# Designing a minibinder against a BrnT family toxin

A phenylalanine sits on a strand at the binding site of this bacterial BrnT family toxin, in the company of isoleucines and many charged side chains. The designs that follow were aimed at this site. All structures and effects come from computational prediction, and real binding may differ.

Target sequence: MWVDDLIWMPDIVEKLAAVHEVTQDEVEEVFRNRPRFRFIESGNIQGEDVYSAEGRTDVGRYLAVFFILKSTCQALIISARKMTGRERKRYGRK

Starting binder, 89 residues: MNLMSRFYSGLSKEQRKQLLEELKALGKKYGFPEEEADAMVKRLMADPKSANFVVVINLLDYVPAEELYEVLSRFFSPSQVKRIRDKLE

This is the structural model for those sequences.
Amino acid sequence: MWVDDLIWMPDIVEKLAAVHEVTQDEVEEVFRNRPRFRFIESGNIQGEDVYSAEGRTDVGRYLAVFFILKSTCQALIISARKMTGRERKRYGRK
Amino acid sequence: MNLMSRFYSGLSKEQRKQLLEELKALGKKYGFPEEEADAMVKRLMADPKSANFVVVINLLDYVPAEELYEVLSRFFSPSQVKRIRDKLE
Repeated sequence: MWVDDLIWMPDIVEKLAAVHEVTQDEVEEVFRNRPRFRFIESGNIQGEDVYSAEGRTDVGRYLAVFFILKSTCQALIISARKMTGRERKRYGRK
Repeated sequence: MNLMSRFYSGLSKEQRKQLLEELKALGKKYGFPEEEADAMVKRLMADPKSANFVVVINLLDYVPAEELYEVLSRFFSPSQVKRIRDKLE
């Protein structure tokens, strides 16, 4: 799977900062730092599938990022947060 | 049909109404936007097949995961809840 670019809605940028203390820059770092992608579910239409990207920021913060993969290979960001303990443990076993 | 659509559509109309009422109440407790909650309820009552993981992901931005899964466990089997949890963790 390949992601060319991220699509950001202003409401999502605000939510991530307020609720999860995750910046837009941190999410972009995760995508640059060889994230692990997981398929979540098929969309109702083609090119709307839901994935997660698990990875690290430049300073080593572990994030899980949820997105819709558009047919243009752009990721529409839905949410991002710190990995749970379970996710961090699974990610470390890779 | 995706996983959430299958699980949600498998509920009776009354069960779907009760689930959405409980999710809306839980979202309100934790500051989930009321306009977004109302739109969610309207859409999912009118079109059960439109249910998806984006709904769950959006709720998890506000609602503690264990409280969300507790609500889900009143409507879905333990195996169904485990499958949902496994996708999101």

Substitutions always refer to the binder. Each trial was built on and compared with the baseline, the best design up to that point.

## The chain ends and the approach to helix 4

Trial 1 combined M4R and E89W. M4, in helix 1, grazed target E41, while the terminal E89 packed on target T84 and made a backbone hydrogen bond to target R90. Predicted affinity fell sharply. The variant could not be placed confidently on the target, and either substitution could have been responsible.

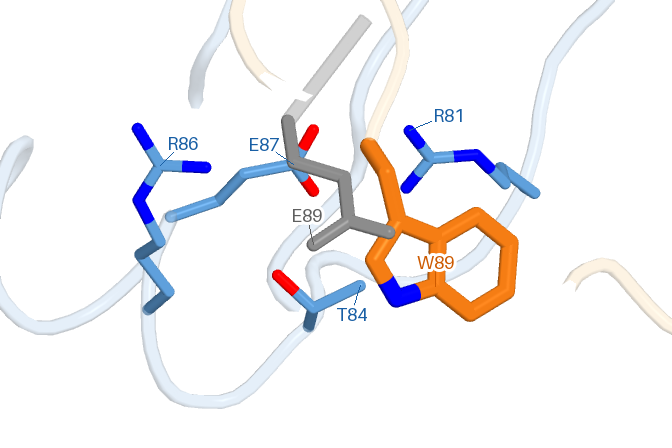
E89W near target R81, T84, R86 and E87, with the old side chain gray, the new one orange and target residues blue. Only one of the repeated predictions is pictured each time, with dashes for its possible hydrogen bonds; only those that persist from model to model count as bonds in the text.

Trial 2 made N52P in the loop before helix 4, where the asparagine only brushed target E41. This was computed to be strongly unfavorable, and no reliable pose emerged. Proline restricts the backbone and lacks an amide hydrogen, so it may have distorted the approach to the interface residue F53.

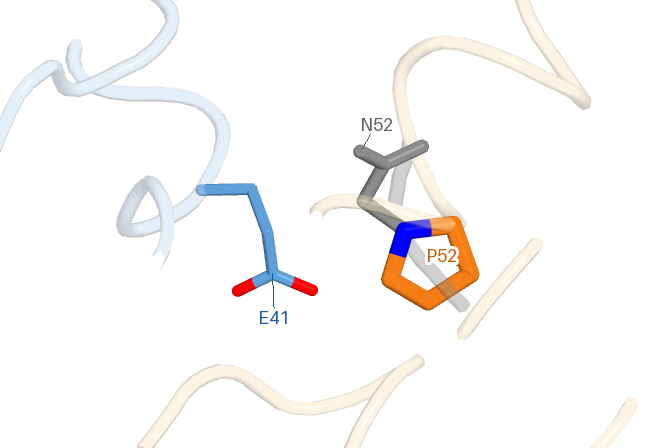
N52P beside target E41.

Trial 3 paired E36D in helix 3 with E70G in helix 5, replacing glutamates that had no steady target contact. Predicted affinity rose, and the pair entered the baseline. Neither new residue engaged the target, so the contacts do not explain the gain.

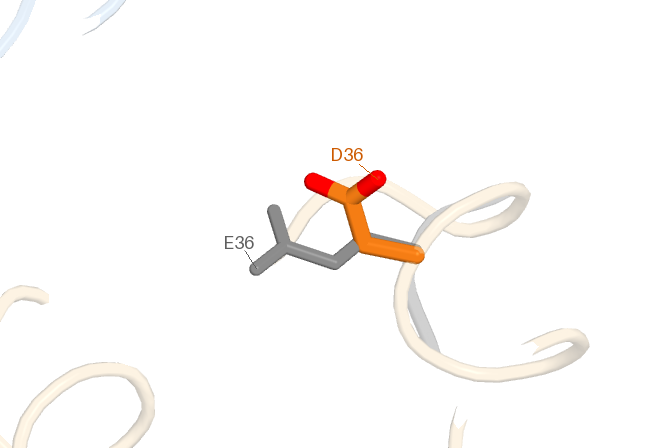
E36D, with no target residue close enough to draw.

## Helix 4 and the C-terminal segment

Trial 4 introduced F53L, D61Y and L88E. F53 packed on target I40 and E41, with a backbone hydrogen bond to the latter. D61 packed and formed a salt bridge with target K15 and hydrogen-bonded to target H20 and S79, while L88 made a backbone hydrogen bond to target R81. The variant was expected to be a much weaker binder and had no dependable pose. Tyrosine could not supply D61's charge, a plausible but unisolated cause.

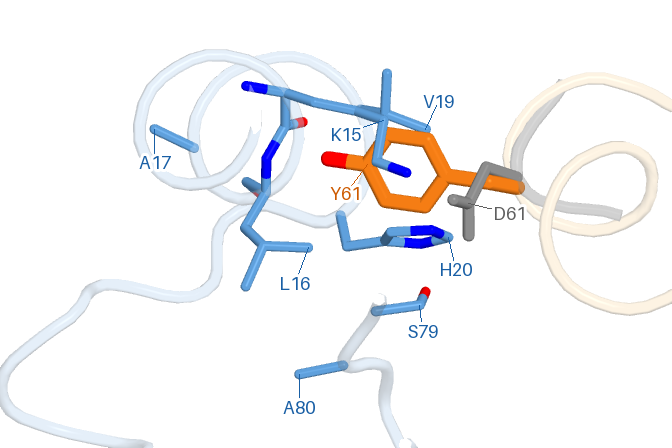
D61Y laid onto the earlier design's pose, near target K15, V19, H20 and S79.

Trial 5 brought together F53K, D86E and E89W. F53 lay against target I40 and E41, D86 in helix 6 formed a salt bridge with target R86, and E89 retained its backbone bond to target R90. The combination was expected to reduce affinity greatly, and the binder's placement became uncertain. Lysine may suit the nonpolar I40 poorly, although the other substitutions could also have contributed.

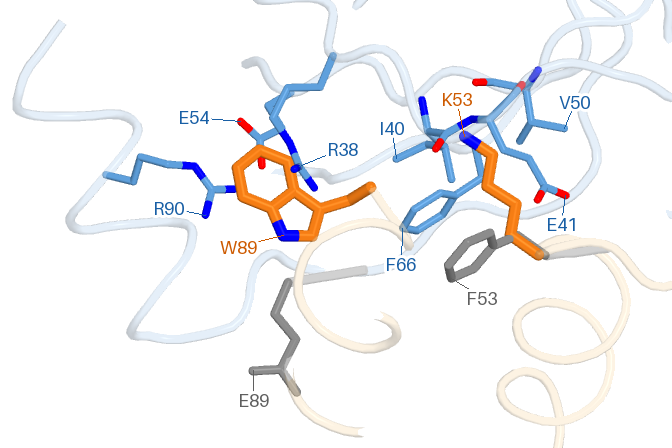
E89W and F53K laid onto the earlier design's pose, with target R38, I40, E41, F66 and R90 among the residues drawn.

Trial 6 tested F53M alone, replacing the ring that rested on target I40 and E41. The substitution was computed to be favorable and was carried forward. Methionine preserved the packing and the backbone bond to target E41, and binder D86 gained a backbone hydrogen bond to target R38. A flexible nonpolar chain may fit this surface better than a rigid ring.

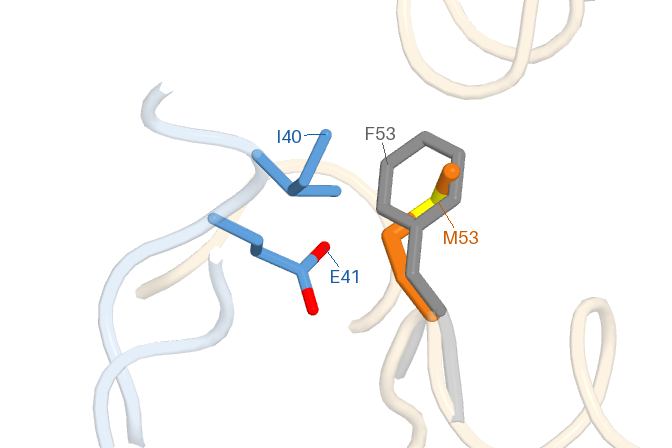
F53M beside target I40 and E41.

Trial 7 combined S5A, at a helix 1 position without steady target contact, with D86S. D86 held the salt bridge to target R86 and the backbone bond to target R38. Predicted affinity was essentially unchanged, and the baseline stood. A5 made no steady contact and S86 only skimmed target R38, suggesting that D86's bonds were dispensable in this setting.

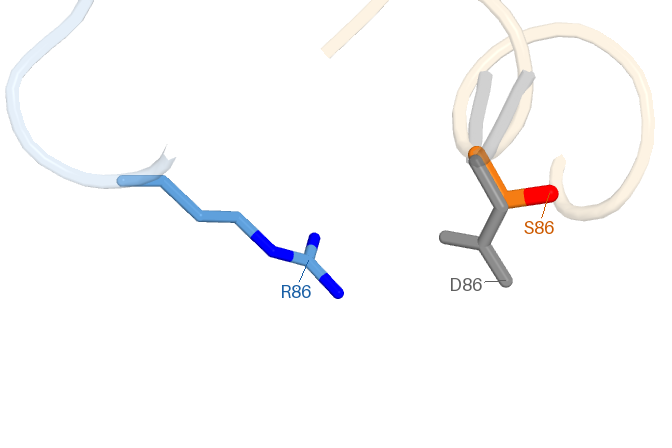
D86S near target R86.

Trial 8 made V54A, K87Q and E89Y. V54 packed on target I78, and E89 bonded through its backbone to target R90. K87 packed on target I40, hydrogen-bonded to that residue's backbone, and used its own backbone to bond to target R38. Predicted affinity dropped steeply, with no trustworthy pose. Reduced packing from alanine or loss of the lysine might account for this, but the effects could not be separated.

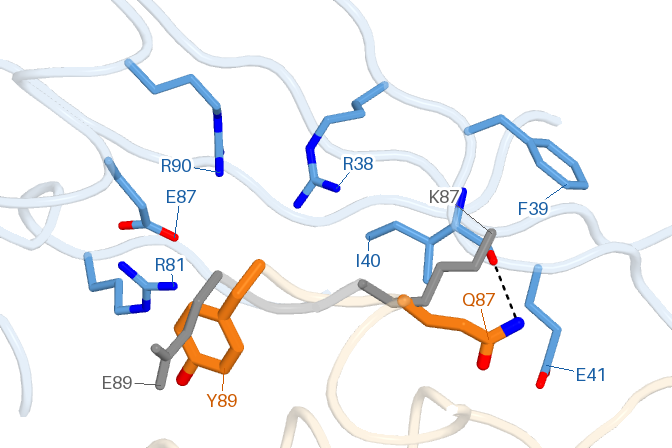
E89Y and K87Q near target R38, I40, R81 and R90.

## The rim and the supporting helices

Trial 9 introduced L3M, N52S and S79E. Binder L3 and N52 lightly touched target E41, and binder S79, in helix 6, had no steady partner. The result was expected to be a stronger binder and became the baseline. M3 and S52 still only grazed target E41, and E79 stayed clear of the target, leaving the source of the gain unclear.

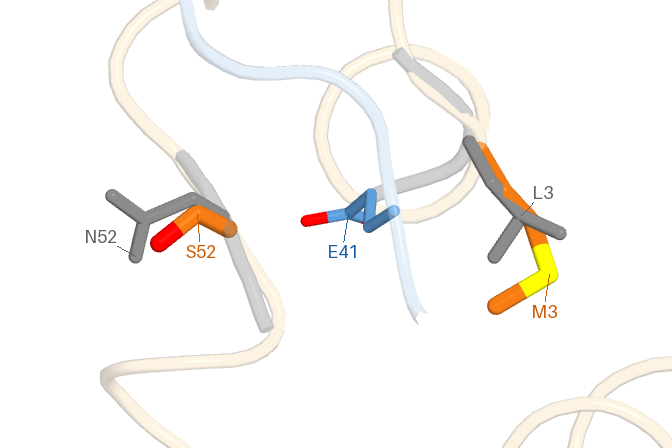
N52S and L3M beside target E41.

Trial 10 paired F32A in a loop with M45E in helix 3, both lacking steady target contact. The pair was computed to be roughly neutral and was not kept. The new side chains also stayed off the interface, which may explain the tolerance, although binder M4 now packed on target E41.

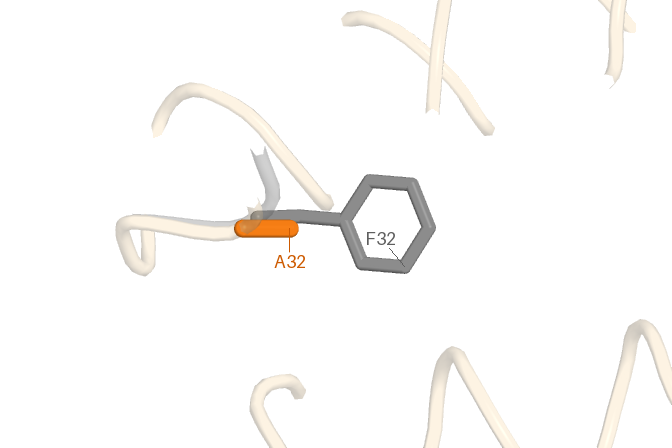
F32A, with no target residue within drawing range.

Trial 11 made V55H at a helix 4 position with no lasting target contact. Predicted affinity held about level, so valine remained. Histidine found no partner either, probably because this position faces away from the helix's binding surface.

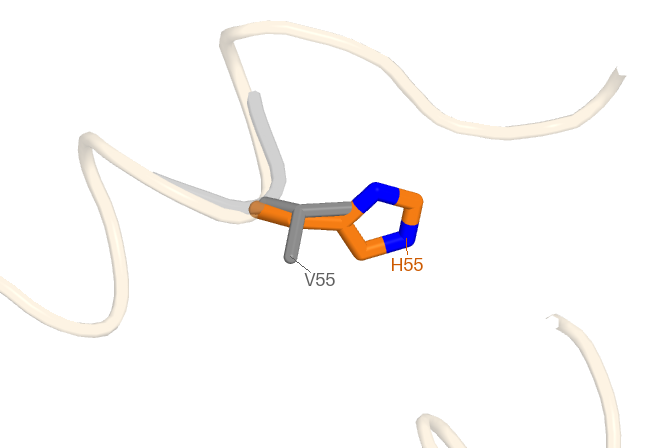
V55H, with no target residue near enough to show.

## The strand surface and the polar pocket

Trial 12 combined S52T, V54K and K87E. S52 brushed target E41, V54 now packed on target I68 and I78, and K87 held its bonds to target R38 and I40. Together they were expected to reduce affinity severely. E87 lost those hydrogen bonds and only skimmed target R38, F39 and I40, while K54 kept the packing but put a charge against the isoleucines. Either could have been costly. T52 grazed target E41 and N44, and a new hydrogen bond from binder S5 to target N44 evidently did not compensate.

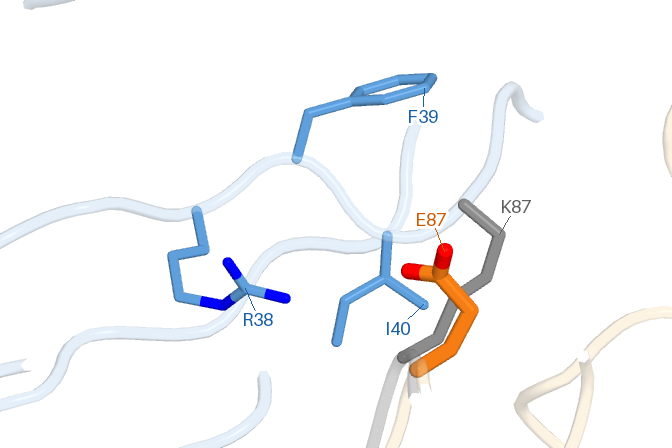
K87E near target R38, F39 and I40.

Trial 13 made M53R, replacing the methionine packed on target I40 and E41. The arginine variant was expected to be a far weaker binder, and its pose was unresolved. Although target E41 offered an opposite charge, the position seems to need nonpolar packing on target I40, consistent with the earlier variant containing K53.

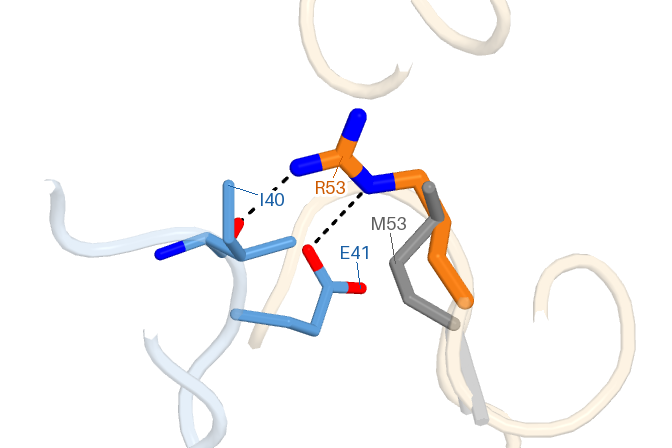
M53R beside target I40 and E41.

Trial 14 tested D61E, lengthening the acid that engaged target K15, H20 and S79. Predicted affinity fell by a large margin. Glutamate packed on target K15 and S79 and kept the hydrogen bond to the serine, but lost the K15 salt bridge and the H20 bond. The extra methylene probably carried the carboxylate out of position.

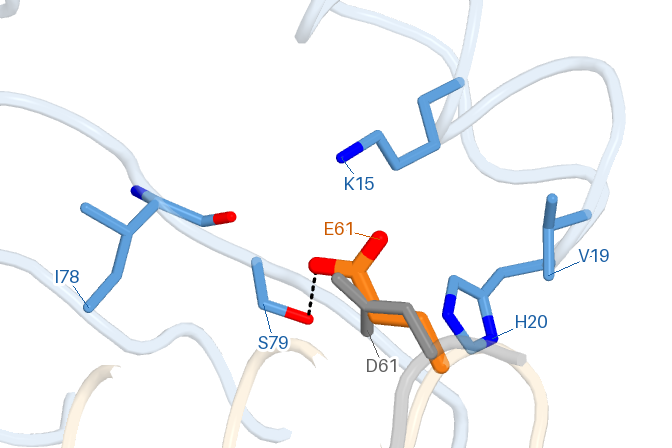
D61E among target K15, V19, H20, I78 and S79.

## The binder's framework and the edges of the site

Trial 15 paired Y8F in helix 1 with R43E in helix 3, where neither original residue steadily touched the target. The pair was computed to be highly unfavorable. The replacements made no steady contacts either, and binder M4 gained packing on target E41, so the interface offers no explanation. A disturbance of the binder's own fold is possible.

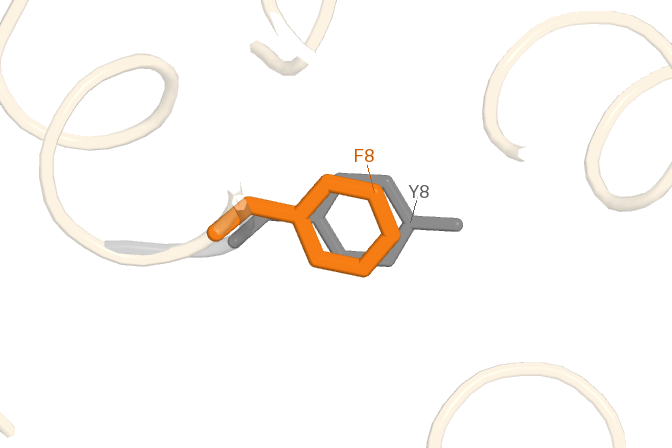
Y8F, with no target residue close enough to appear.

Trial 16 introduced E35K in helix 3 and S73G in helix 5, also at positions without steady target contacts. Little change in affinity was expected, and the baseline was retained. Both new residues remained off the interface, which probably made the charge reversal and the glycine tolerable.

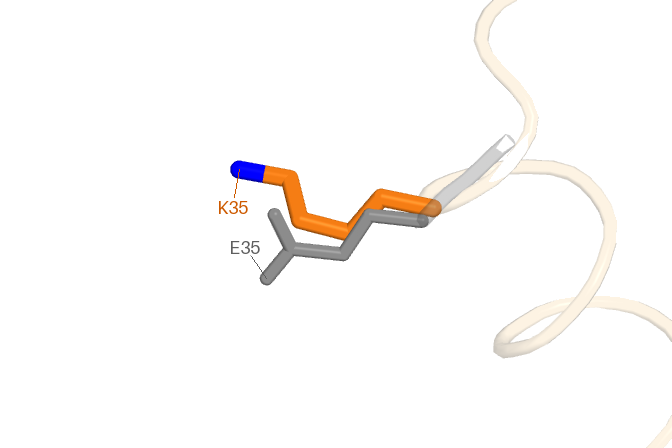
E35K, with no target residue in drawing range.

Trial 17 combined N2H, N58Y and D61Q. N2 packed on target E41 and hydrogen-bonded to it and to the backbone of target S42. N58 grazed target K15 and I78, and D61 engaged target K15, H20 and S79. Predicted affinity fell heavily, and no convincing pose was found. Glutamine is longer than aspartate and uncharged, so a loss fits the D61E result, though N2H and N58Y may share responsibility.

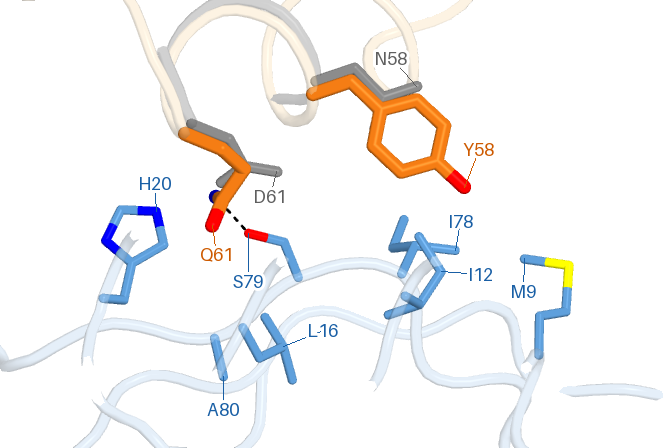
D61Q and N58Y near target I12, L16, H20, I78 and S79.

Trial 18 made D86G, removing the side chain that formed a salt bridge with target R86. This was computed to be unfavorable, so aspartate stayed. Glycine only brushed target R38. Because serine had also lost the bridge without an evident penalty, albeit with S5A on an earlier baseline, glycine's tendency to loosen a helix may be the better explanation.

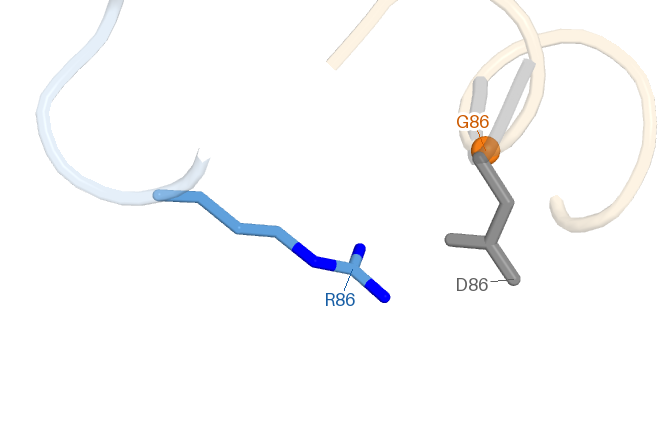
D86G near target R86.

## The interface as a whole

The best design was the baseline set in trial 9, carrying L3M, E36D, N52S, F53M, E70G and S79E. It had a confidently modelled interface and was expected to be a much stronger binder than the starting design.

Final binder: MNMMSRFYSGLSKEQRKQLLEELKALGKKYGFPEEDADAMVKRLMADPKSASMVVVINLLDYVPAEELYGVLSRFFSPEQVKRIRDKLE

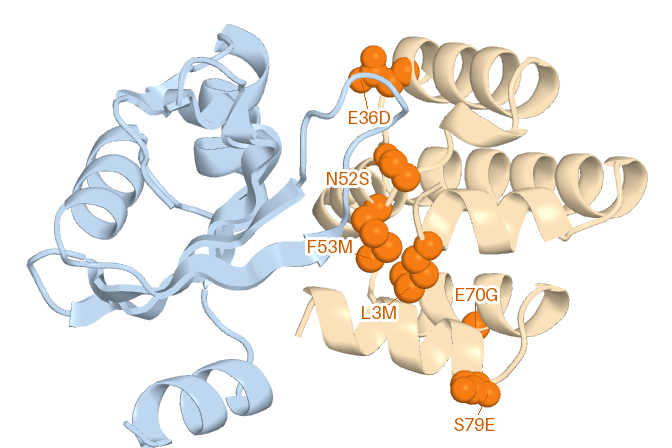
The final complex, with the target pale blue, the binder pale orange and side chains that differ from the start shown as orange spheres.

The predictions favor a nonpolar face on helix 4, with M53 on target I40 and E41, V54 on target I68 and I78, and I57 on target F66 and I78. Methionine was preferred to phenylalanine at position 53, and every variant placing a positive charge at 53 or 54 fared badly. At position 61 they favor aspartate, whose short reach suits target K15, H20 and S79, with Y62 also packing on that lysine. Even glutamate was a poor replacement.

The binder's ends complete the modelled interface. N2 hydrogen-bonds to target E41 and S42, and M4 adds a backbone bond to target E41. K87 engages target R38 and I40, L88 packs on target F66 and bonds to target R81, and E89 bonds to target R90. These residues are best retained, although they were only changed in combinations, and aromatic replacements at 89 appeared only in poorly scoring variants. Position 86 seems to accept aspartate or serine. The predictions argue against glycine there, proline at 52, and the Y8F and R43E pair, despite its lack of steady target contact.